# Replacements in an antibody Fv modelled against 4'-demethylrebeccamycin synthase

The target was 4'-demethylrebeccamycin synthase from Mycobacteriales, possibly a single domain of it.

Target sequence: MTAILLCATPLAGHVGPLTTLGADLRRHGYEVHLLTGSRFATSVDAAGLHHHSLSGAADFDERDPSTFVPHADRYTGLALSRYQVEQTFVRPIPDQAAAVERLVGDHHVDAVLTDGTFAGALPLLSVPAHRRPPVLGVGVMPLVLVYDRSMTTAVCIGGNDVSWVEPAALA

Starting Fv, numbered sequentially along each chain: VH: QVQLQQSGTELMRPGASVKISCKAFGYTFTGYDMNWMKQRPGQGLDWIGYIYPGKGVITNNRKFKGKATLTVDRSSSTAYMELSSLTSEDSAVYYCARLGLFLTGLNYWGQGTLVTVSA VL: DIVLTQSPTYLAVSLGQRATISCRASESVYKQLYNYLHWYQQKPGQPPKLLIYRASNLQSGIPARFSGSGSRTDFTLTINPVETDDVATYYCQQIVTERYTFGSGTKLEIK

Predicted starting complex, target first:
Amino acid sequence: MTAILLCATPLAGHVGPLTTLGADLRRHGYEVHLLTGSRFATSVDAAGLHHHSLSGAADFDERDPSTFVPHADRYTGLALSRYQVEQTFVRPIPDQAAAVERLVGDHHVDAVLTDGTFAGALPLLSVPAHRRPPVLGVGVMPLVLVYDRSMTTAVCIGGNDVSWVEPAALA
Amino acid sequence: QVQLQQSGTELMRPGASVKISCKAFGYTFTGYDMNWMKQRPGQGLDWIGYIYPGKGVITNNRKFKGKATLTVDRSSSTAYMELSSLTSEDSAVYYCARLGLFLTGLNYWGQGTLVTVSA
Amino acid sequence: DIVLTQSPTYLAVSLGQRATISCRASESVYKQLYNYLHWYQQKPGQPPKLLIYRASNLQSGIPARFSGSGSRTDFTLTINPVETDDVATYYCQQIVTERYTFGSGTKLEIK
Repeated sequence: MTAILLCATPLAGHVGPLTTLGADLRRHGYEVHLLTGSRFATSVDAAGLHHHSLSGAADFDERDPSTFVPHADRYTGLALSRYQVEQTFVRPIPDQAAAVERLVGDHHVDAVLTDGTFAGALPLLSVPAHRRPPVLGVGVMPLVLVYDRSMTTAVCIGGNDVSWVEPAALA
Repeated sequence: QVQLQQSGTELMRPGASVKISCKAFGYTFTGYDMNWMKQRPGQGLDWIGYIYPGKGVITNNRKFKGKATLTVDRSSSTAYMELSSLTSEDSAVYYCARLGLFLTGLNYWGQGTLVTVSA
Repeated sequence: DIVLTQSPTYLAVSLGQRATISCRASESVYKQLYNYLHWYQQKPGQPPKLLIYRASNLQSGIPARFSGSGSRTDFTLTINPVETDDVATYYCQQIVTERYTFGSGTKLEIK
């Protein structure tokens, strides 16, 4: 059975669309794993997917700022924006990368589909293509195309639709 | 436990060829690159190349193109390196080593095979 | 090829003190969030042993007195405190490209 690893930053606007994509892949006979925050375990399991929790700085809850931006009150203006981006999308990267490496090794993953803000899958691209699964970026907003030169397929998600676009068609 | 066992010392004459073996134990042989290194007495390490047994992909250091040939036997979990047209410059210790997943370094090494080329 | 220049070539350190070994790369070894520079220890008559992978990660089974730091082109291996078992030659290695290279080595001795 072909195993797919989906990776989502633990934000509802990212997990929702990837859960929908995962459910569609499952209906087509794929074994689907979804790596995201622990608070999404129930909804991911209900969709018939194998939930895997992020850990450390990567496992934050967007509904509770103390889980990822505890010092936001120390900043204003551009400094606040920088702090929020750093804590939300940069600080989690080491924990994201460790989880991806573990899951790809443990589950004989045939492809990795990652949301565009989940940068922890990027280290896989340093591995020569013959000894890693393909890594595909998934846009979670309309008009967002994700391209990775080492991928054979780009995936575009617009609204509730799932579309498959070959990388050559995007050139 | 992961282990790499290399074949024994080779005493060779100039112009001959020698084939060194590296037998892998304790892991899935086809899942990792097998690397080969050369070390002359009292000198540093030169990377010769690697072979990925799962797909037979080979990458050689161009310094060793035509000198070293890398092969595998998947059924015996053994990697081979053949050195051709031996000269005194080929006298060295040769190591095999497994590259860790996700480029995490050469984490297991064979004990080394001494090749001596004398007139 | 990426040339790795180690300094010093020879290092003598008193027991219990800190040893610092430098590795400078001719080109950046950074790729996709990591620096692909590794450190090895080699004792006479033995194969090299991996100490530090991807610049700063301690390999399993290696004592915590070994550490690595640096990024892109400048890297440091630190041994603190130095023990008698640390007498060896130390090599850095890059694998950021498909043409792997090693540093020339640093021989550590106890004063």

All structures and binding effects are computed estimates that await experimental confirmation.

## Light-chain L33F + Y34D

Light-chain L33F + Y34D was predicted to bind far more loosely than the starting design. In CDR-L1, L33 had rested against target I93 and P123, and Y34 against P123. The variant could not be placed reliably, so its contacts were unknown. A bulkier ring or a new charge may have suited this nonpolar patch poorly.

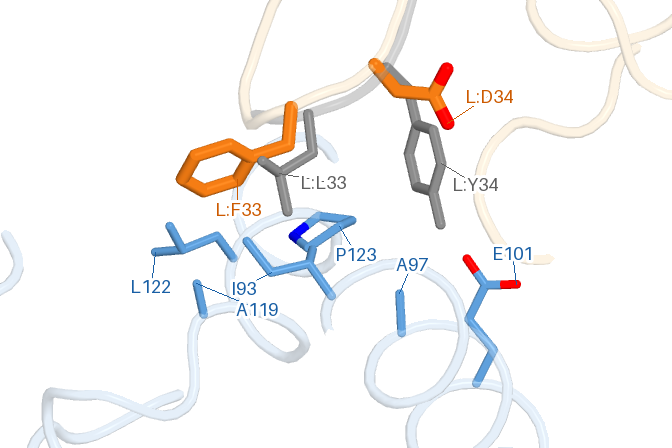
Light-chain L33F + Y34D overlaid on the earlier pose near target I93 and P123, with old side chains gray, new ones orange and target residues blue. The close-ups each come from a single predicted structure, whose polar contacts are dashed; only those that persist from model to model count as bonds in the text.

## Heavy-chain L103A + light-chain L33T

With heavy-chain L103A + light-chain L33T, predicted binding fell steeply from the starting level. L103, in CDR-H3, had contacted target S126 and V127, while L33 covered I93 and P123. No dependable pose emerged. Both replacements shortened a leucine, plausibly removing useful hydrophobic surface.

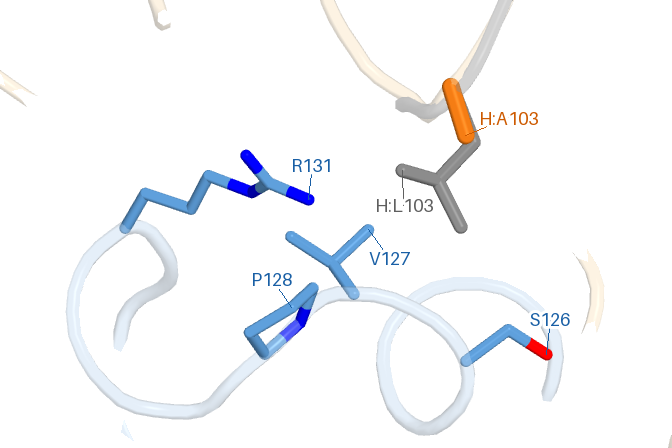
Heavy-chain L103A overlaid on the earlier pose near target S126, V127 and P128.

## Heavy-chain D33Q + light-chain L33F

The heavy-chain D33Q + light-chain L33F variant was computed to bind much worse and was dropped. D33, in CDR-H1, had formed a salt bridge with target R131, which neutral glutamine cannot do. The binding mode was uncertain, and the phenylalanine near target I93 and P123 could equally have been responsible.

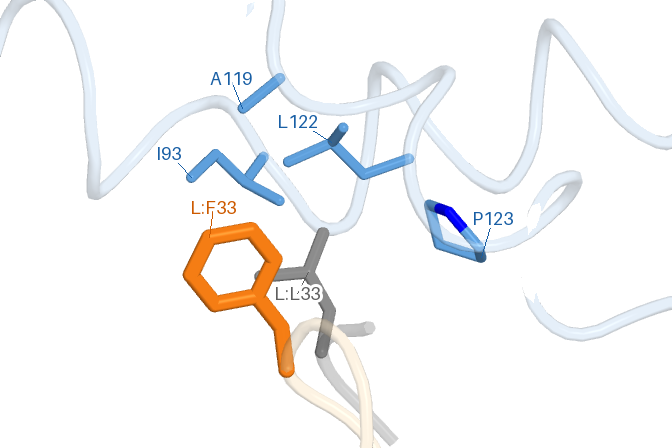
Light-chain L33F overlaid on the earlier pose near target I93 and P123.

## Heavy-chain D33R + L103Y

Carrying heavy-chain D33R + L103Y, the modelled complex appeared far less stable than the starting one. No trustworthy arrangement was found. Arginine would turn the attraction to target R131 into repulsion, and tyrosine might crowd the site leucine had occupied beside target S126 and V127.

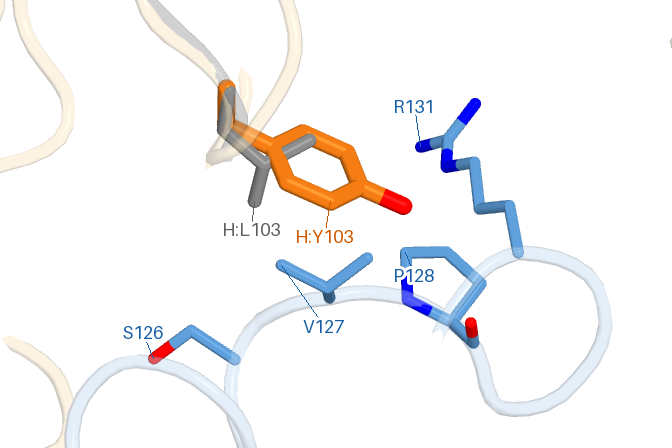
Heavy-chain L103Y overlaid on the earlier pose near target S126, V127 and R131.

## Heavy-chain V57L + F102R

Heavy-chain V57L + F102R gave a large loss in predicted affinity. V57, in CDR-H2, had touched target H130, and F102, in CDR-H3, had lain against target E101, V104 and L124. The variant's position was unresolved. Although arginine might pair with E101, it would replace the nonpolar ring poorly, and the effect of V57L could not be separated.

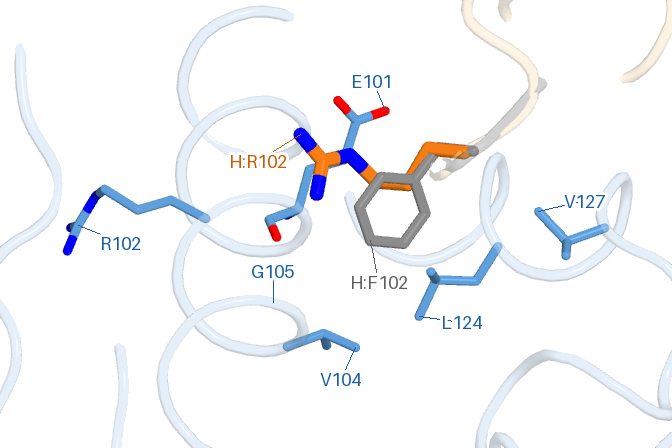
Heavy-chain F102R overlaid on the earlier pose near target E101, V104 and L124.

## Light-chain Q32Y + Y36K

Light-chain Q32Y + Y36K was expected to bind far more loosely, leaving the starting Fv as the best design so far. Both CDR-L1 residues had met target S126, and Q32 also reached L122. With no credible pose, the cause was unclear, though lysine may have lacked a charged partner at this helix end.

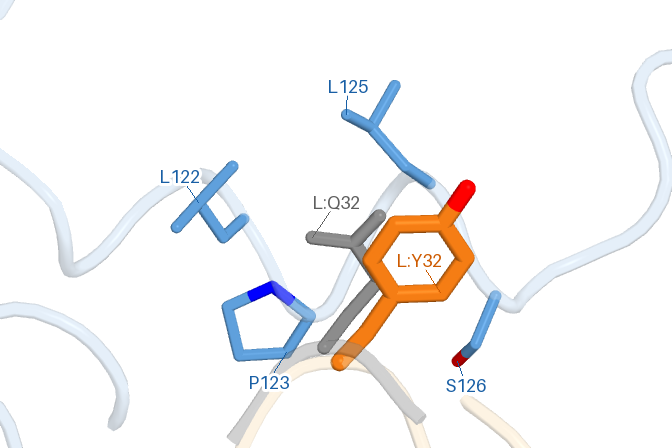
Light-chain Q32Y near target L122, P123, L125 and S126.

## Heavy-chain G100E

With heavy-chain G100E, predicted binding rose, and the variant became the best design so far. Neither residue at this CDR-H3 position contacted the target consistently, and light-chain Y100 lost its hydrogen bond to target R131. The contacts did not explain the gain. A less flexible loop or longer-range attraction to R131 might have contributed.

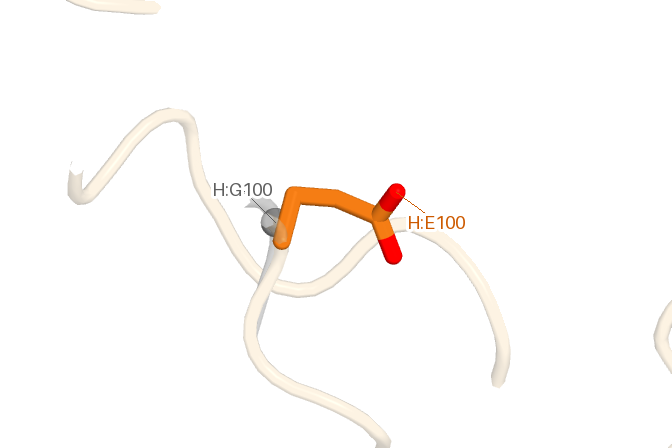
Heavy-chain G100E, with no target residue close enough to be drawn.

## Light-chain Q32P + I95T

The light-chain Q32P + I95T variant was computed to bind better than the best design so far and was kept. Q32 had by then settled against target L122 and L125, whereas proline only grazed L122, P123 and S126. Position 95, in CDR-L3, had no persistent target contact before or after. Heavy-chain L103 exchanged target S126 for P128, suggesting an indirect benefit from loop adjustment that could not be assigned to either replacement.

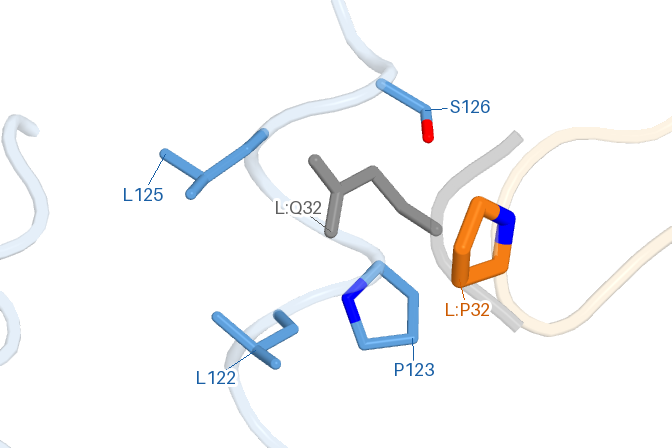
Light-chain Q32P near target L122, P123, L125 and S126.

## Light-chain K31N

Carrying light-chain K31N, the modelled complex appeared far less stable than the best design so far. K31, in CDR-L1, had lain along target S126, and the asparagine variant could not be positioned with confidence. This lone replacement suggested that lysine's reach or charge mattered, although its modest contact hardly explained so large an effect.

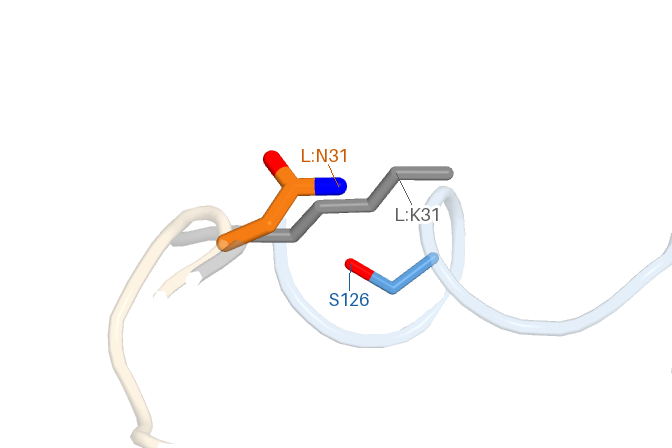
Light-chain K31N beside target S126.

## Heavy-chain Y50A + light-chain R54F

Heavy-chain Y50A + light-chain R54F gave a loss in predicted affinity. Y50, in CDR-H2, had pressed against target H130, and R54, in CDR-L2, had formed a salt bridge with target E101. Neither new residue held a contact, and the Fv shifted.

Heavy-chain D33 and Y52 lost interactions with target H130, and heavy-chain F102 left target V104. Heavy-chain T28 and Y32 reached target D106 and G105, respectively, evidently without compensating.

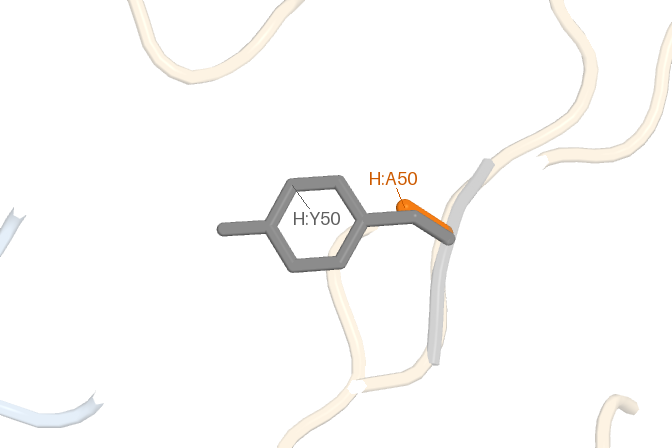
Heavy-chain Y50A with the old binder overlaid on the new pose and no target residue close enough to be drawn.

## Heavy-chain E100Q + light-chain L33M

Heavy-chain E100Q + light-chain L33M was predicted to bind more loosely than the best design so far. E100 had by then come into marginal contact with target R131, which glutamine did not maintain. L33 had touched target I93, and methionine added P94 and P123. Wider contact therefore did not ensure a gain, perhaps because the lost charge or methionine's flexibility outweighed it.

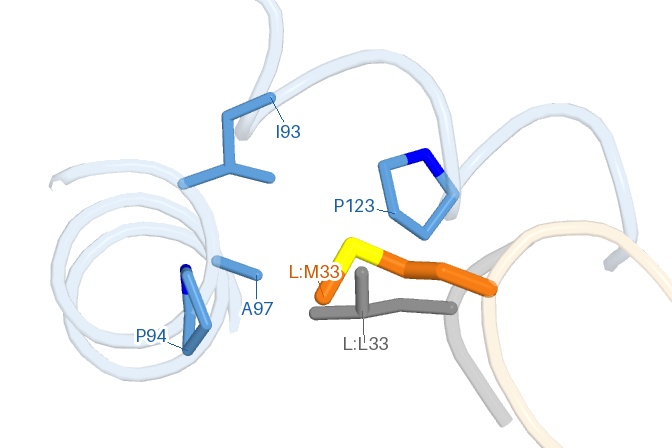
Light-chain L33M near target I93, P94, A97 and P123.

## Heavy-chain Y50T + light-chain E98W

With heavy-chain Y50T + light-chain E98W, predicted binding dropped sharply. Y50 had supported target H130, while E98 in CDR-L3, originally salt-bridged to target R131, lay against P128. No reliable pose was obtained. Threonine was probably too short to replace the ring, and tryptophan may have crowded the target loop.

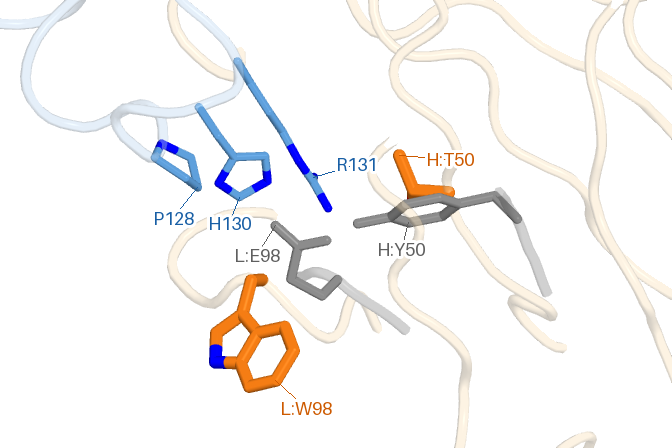
Heavy-chain Y50T + light-chain E98W near target P128, H130 and R131.

## Heavy-chain L103M + light-chain P32H

The heavy-chain L103M + light-chain P32H variant was computed to bind better and became the best design so far. Methionine preserved leucine's contacts with target V127 and P128. Histidine sat against target L122, L125 and S126, a region proline had only brushed. Hydrogen bonds also appeared between the heavy-chain L101 backbone and target R131, and between light-chain Y36 and target S126. A closer fit at the helix end seemed likely, though neither replacement was tested alone.

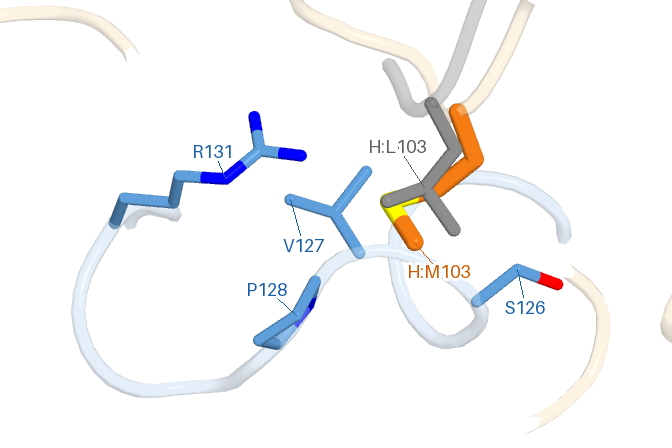
Heavy-chain L103M near target S126, V127, P128 and R131.

## Heavy-chain L101Y + light-chain L33K

Carrying heavy-chain L101Y + light-chain L33K, the modelled complex appeared far less stable than the best design so far. L101, in CDR-H3, had bonded to target R131 through its backbone, and L33 had covered target I93 and P123. The new geometry was uncertain. Tyrosine could have displaced that backbone, while lysine brought charge to a hydrophobic patch.

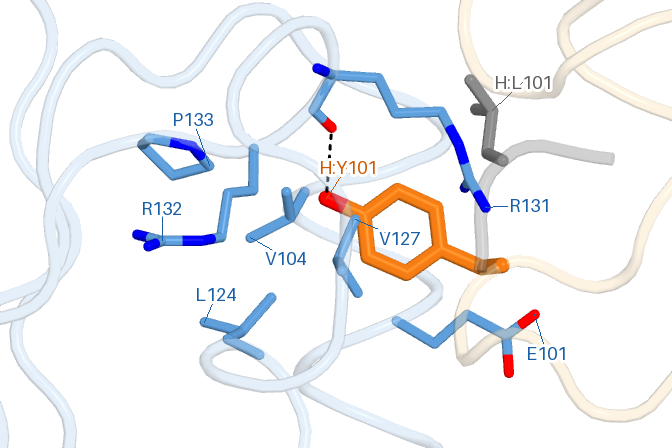
Heavy-chain L101Y near target V104, L124, V127 and R131.

## Heavy-chain Y50R

Heavy-chain Y50R gave a large loss in predicted affinity. Arginine abandoned tyrosine's contact with target H130 and only skimmed P128. Heavy-chain F102 lost target G105, and light-chain E98 lost P128. Light-chain H32 traded its packing against target S126 for hydrogen bonds, and the light-chain K31 backbone also bonded to S126, without offsetting the loss. Together with the alanine and threonine variants, this suggested that H130 favored an aromatic neighbor.

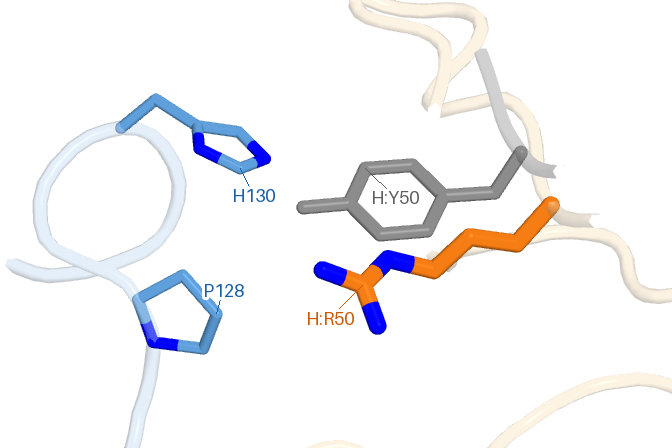
Heavy-chain Y50R near target P128 and H130.

## Final design

The best design overall differed from the start by heavy-chain G100E + L103M and light-chain Q32H + I95T. It was predicted to bind far better, with a confidently modelled interface.

Final Fv: VH: QVQLQQSGTELMRPGASVKISCKAFGYTFTGYDMNWMKQRPGQGLDWIGYIYPGKGVITNNRKFKGKATLTVDRSSSTAYMELSSLTSEDSAVYYCARLELFMTGLNYWGQGTLVTVSA VL: DIVLTQSPTYLAVSLGQRATISCRASESVYKHLYNYLHWYQQKPGQPPKLLIYRASNLQSGIPARFSGSGSRTDFTLTINPVETDDVATYYCQQTVTERYTFGSGTKLEIK

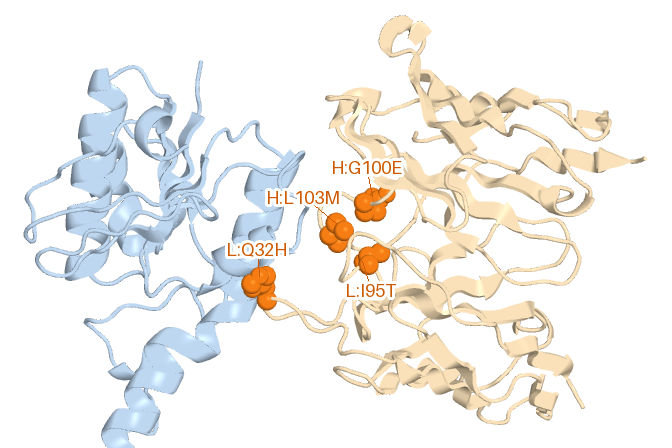
The whole final complex, with the target pale blue, the binder pale orange and side chains differing from the start as orange spheres.

## What the predictions favored

At the target's H130–R131 loop, the predictions favored aromatic heavy-chain Y50 and Y52 and acidic D33, supported by heavy-chain V57, K55 and the L101 backbone. Glutamate was preferred over glycine at heavy-chain 100, despite little direct contact.

The nonpolar surfaces were suited by heavy-chain F102 against target V104 and L124, heavy-chain methionine or leucine at 103 against V127 and P128, and light-chain L33 and Y34 over the I93–P123 patch. Around target S126, the favored set was light-chain K31, H32 and hydrogen-bonding Y36. Basic light-chain R54 complemented target E101.

The clearest replacements to avoid, each tested alone, were heavy-chain Y50R and light-chain K31N. Paired variants more tentatively disfavored losing the acid at heavy-chain 33, replacing light-chain L33, putting alanine or tyrosine at heavy-chain 103, and introducing charge at hydrophobic contacts.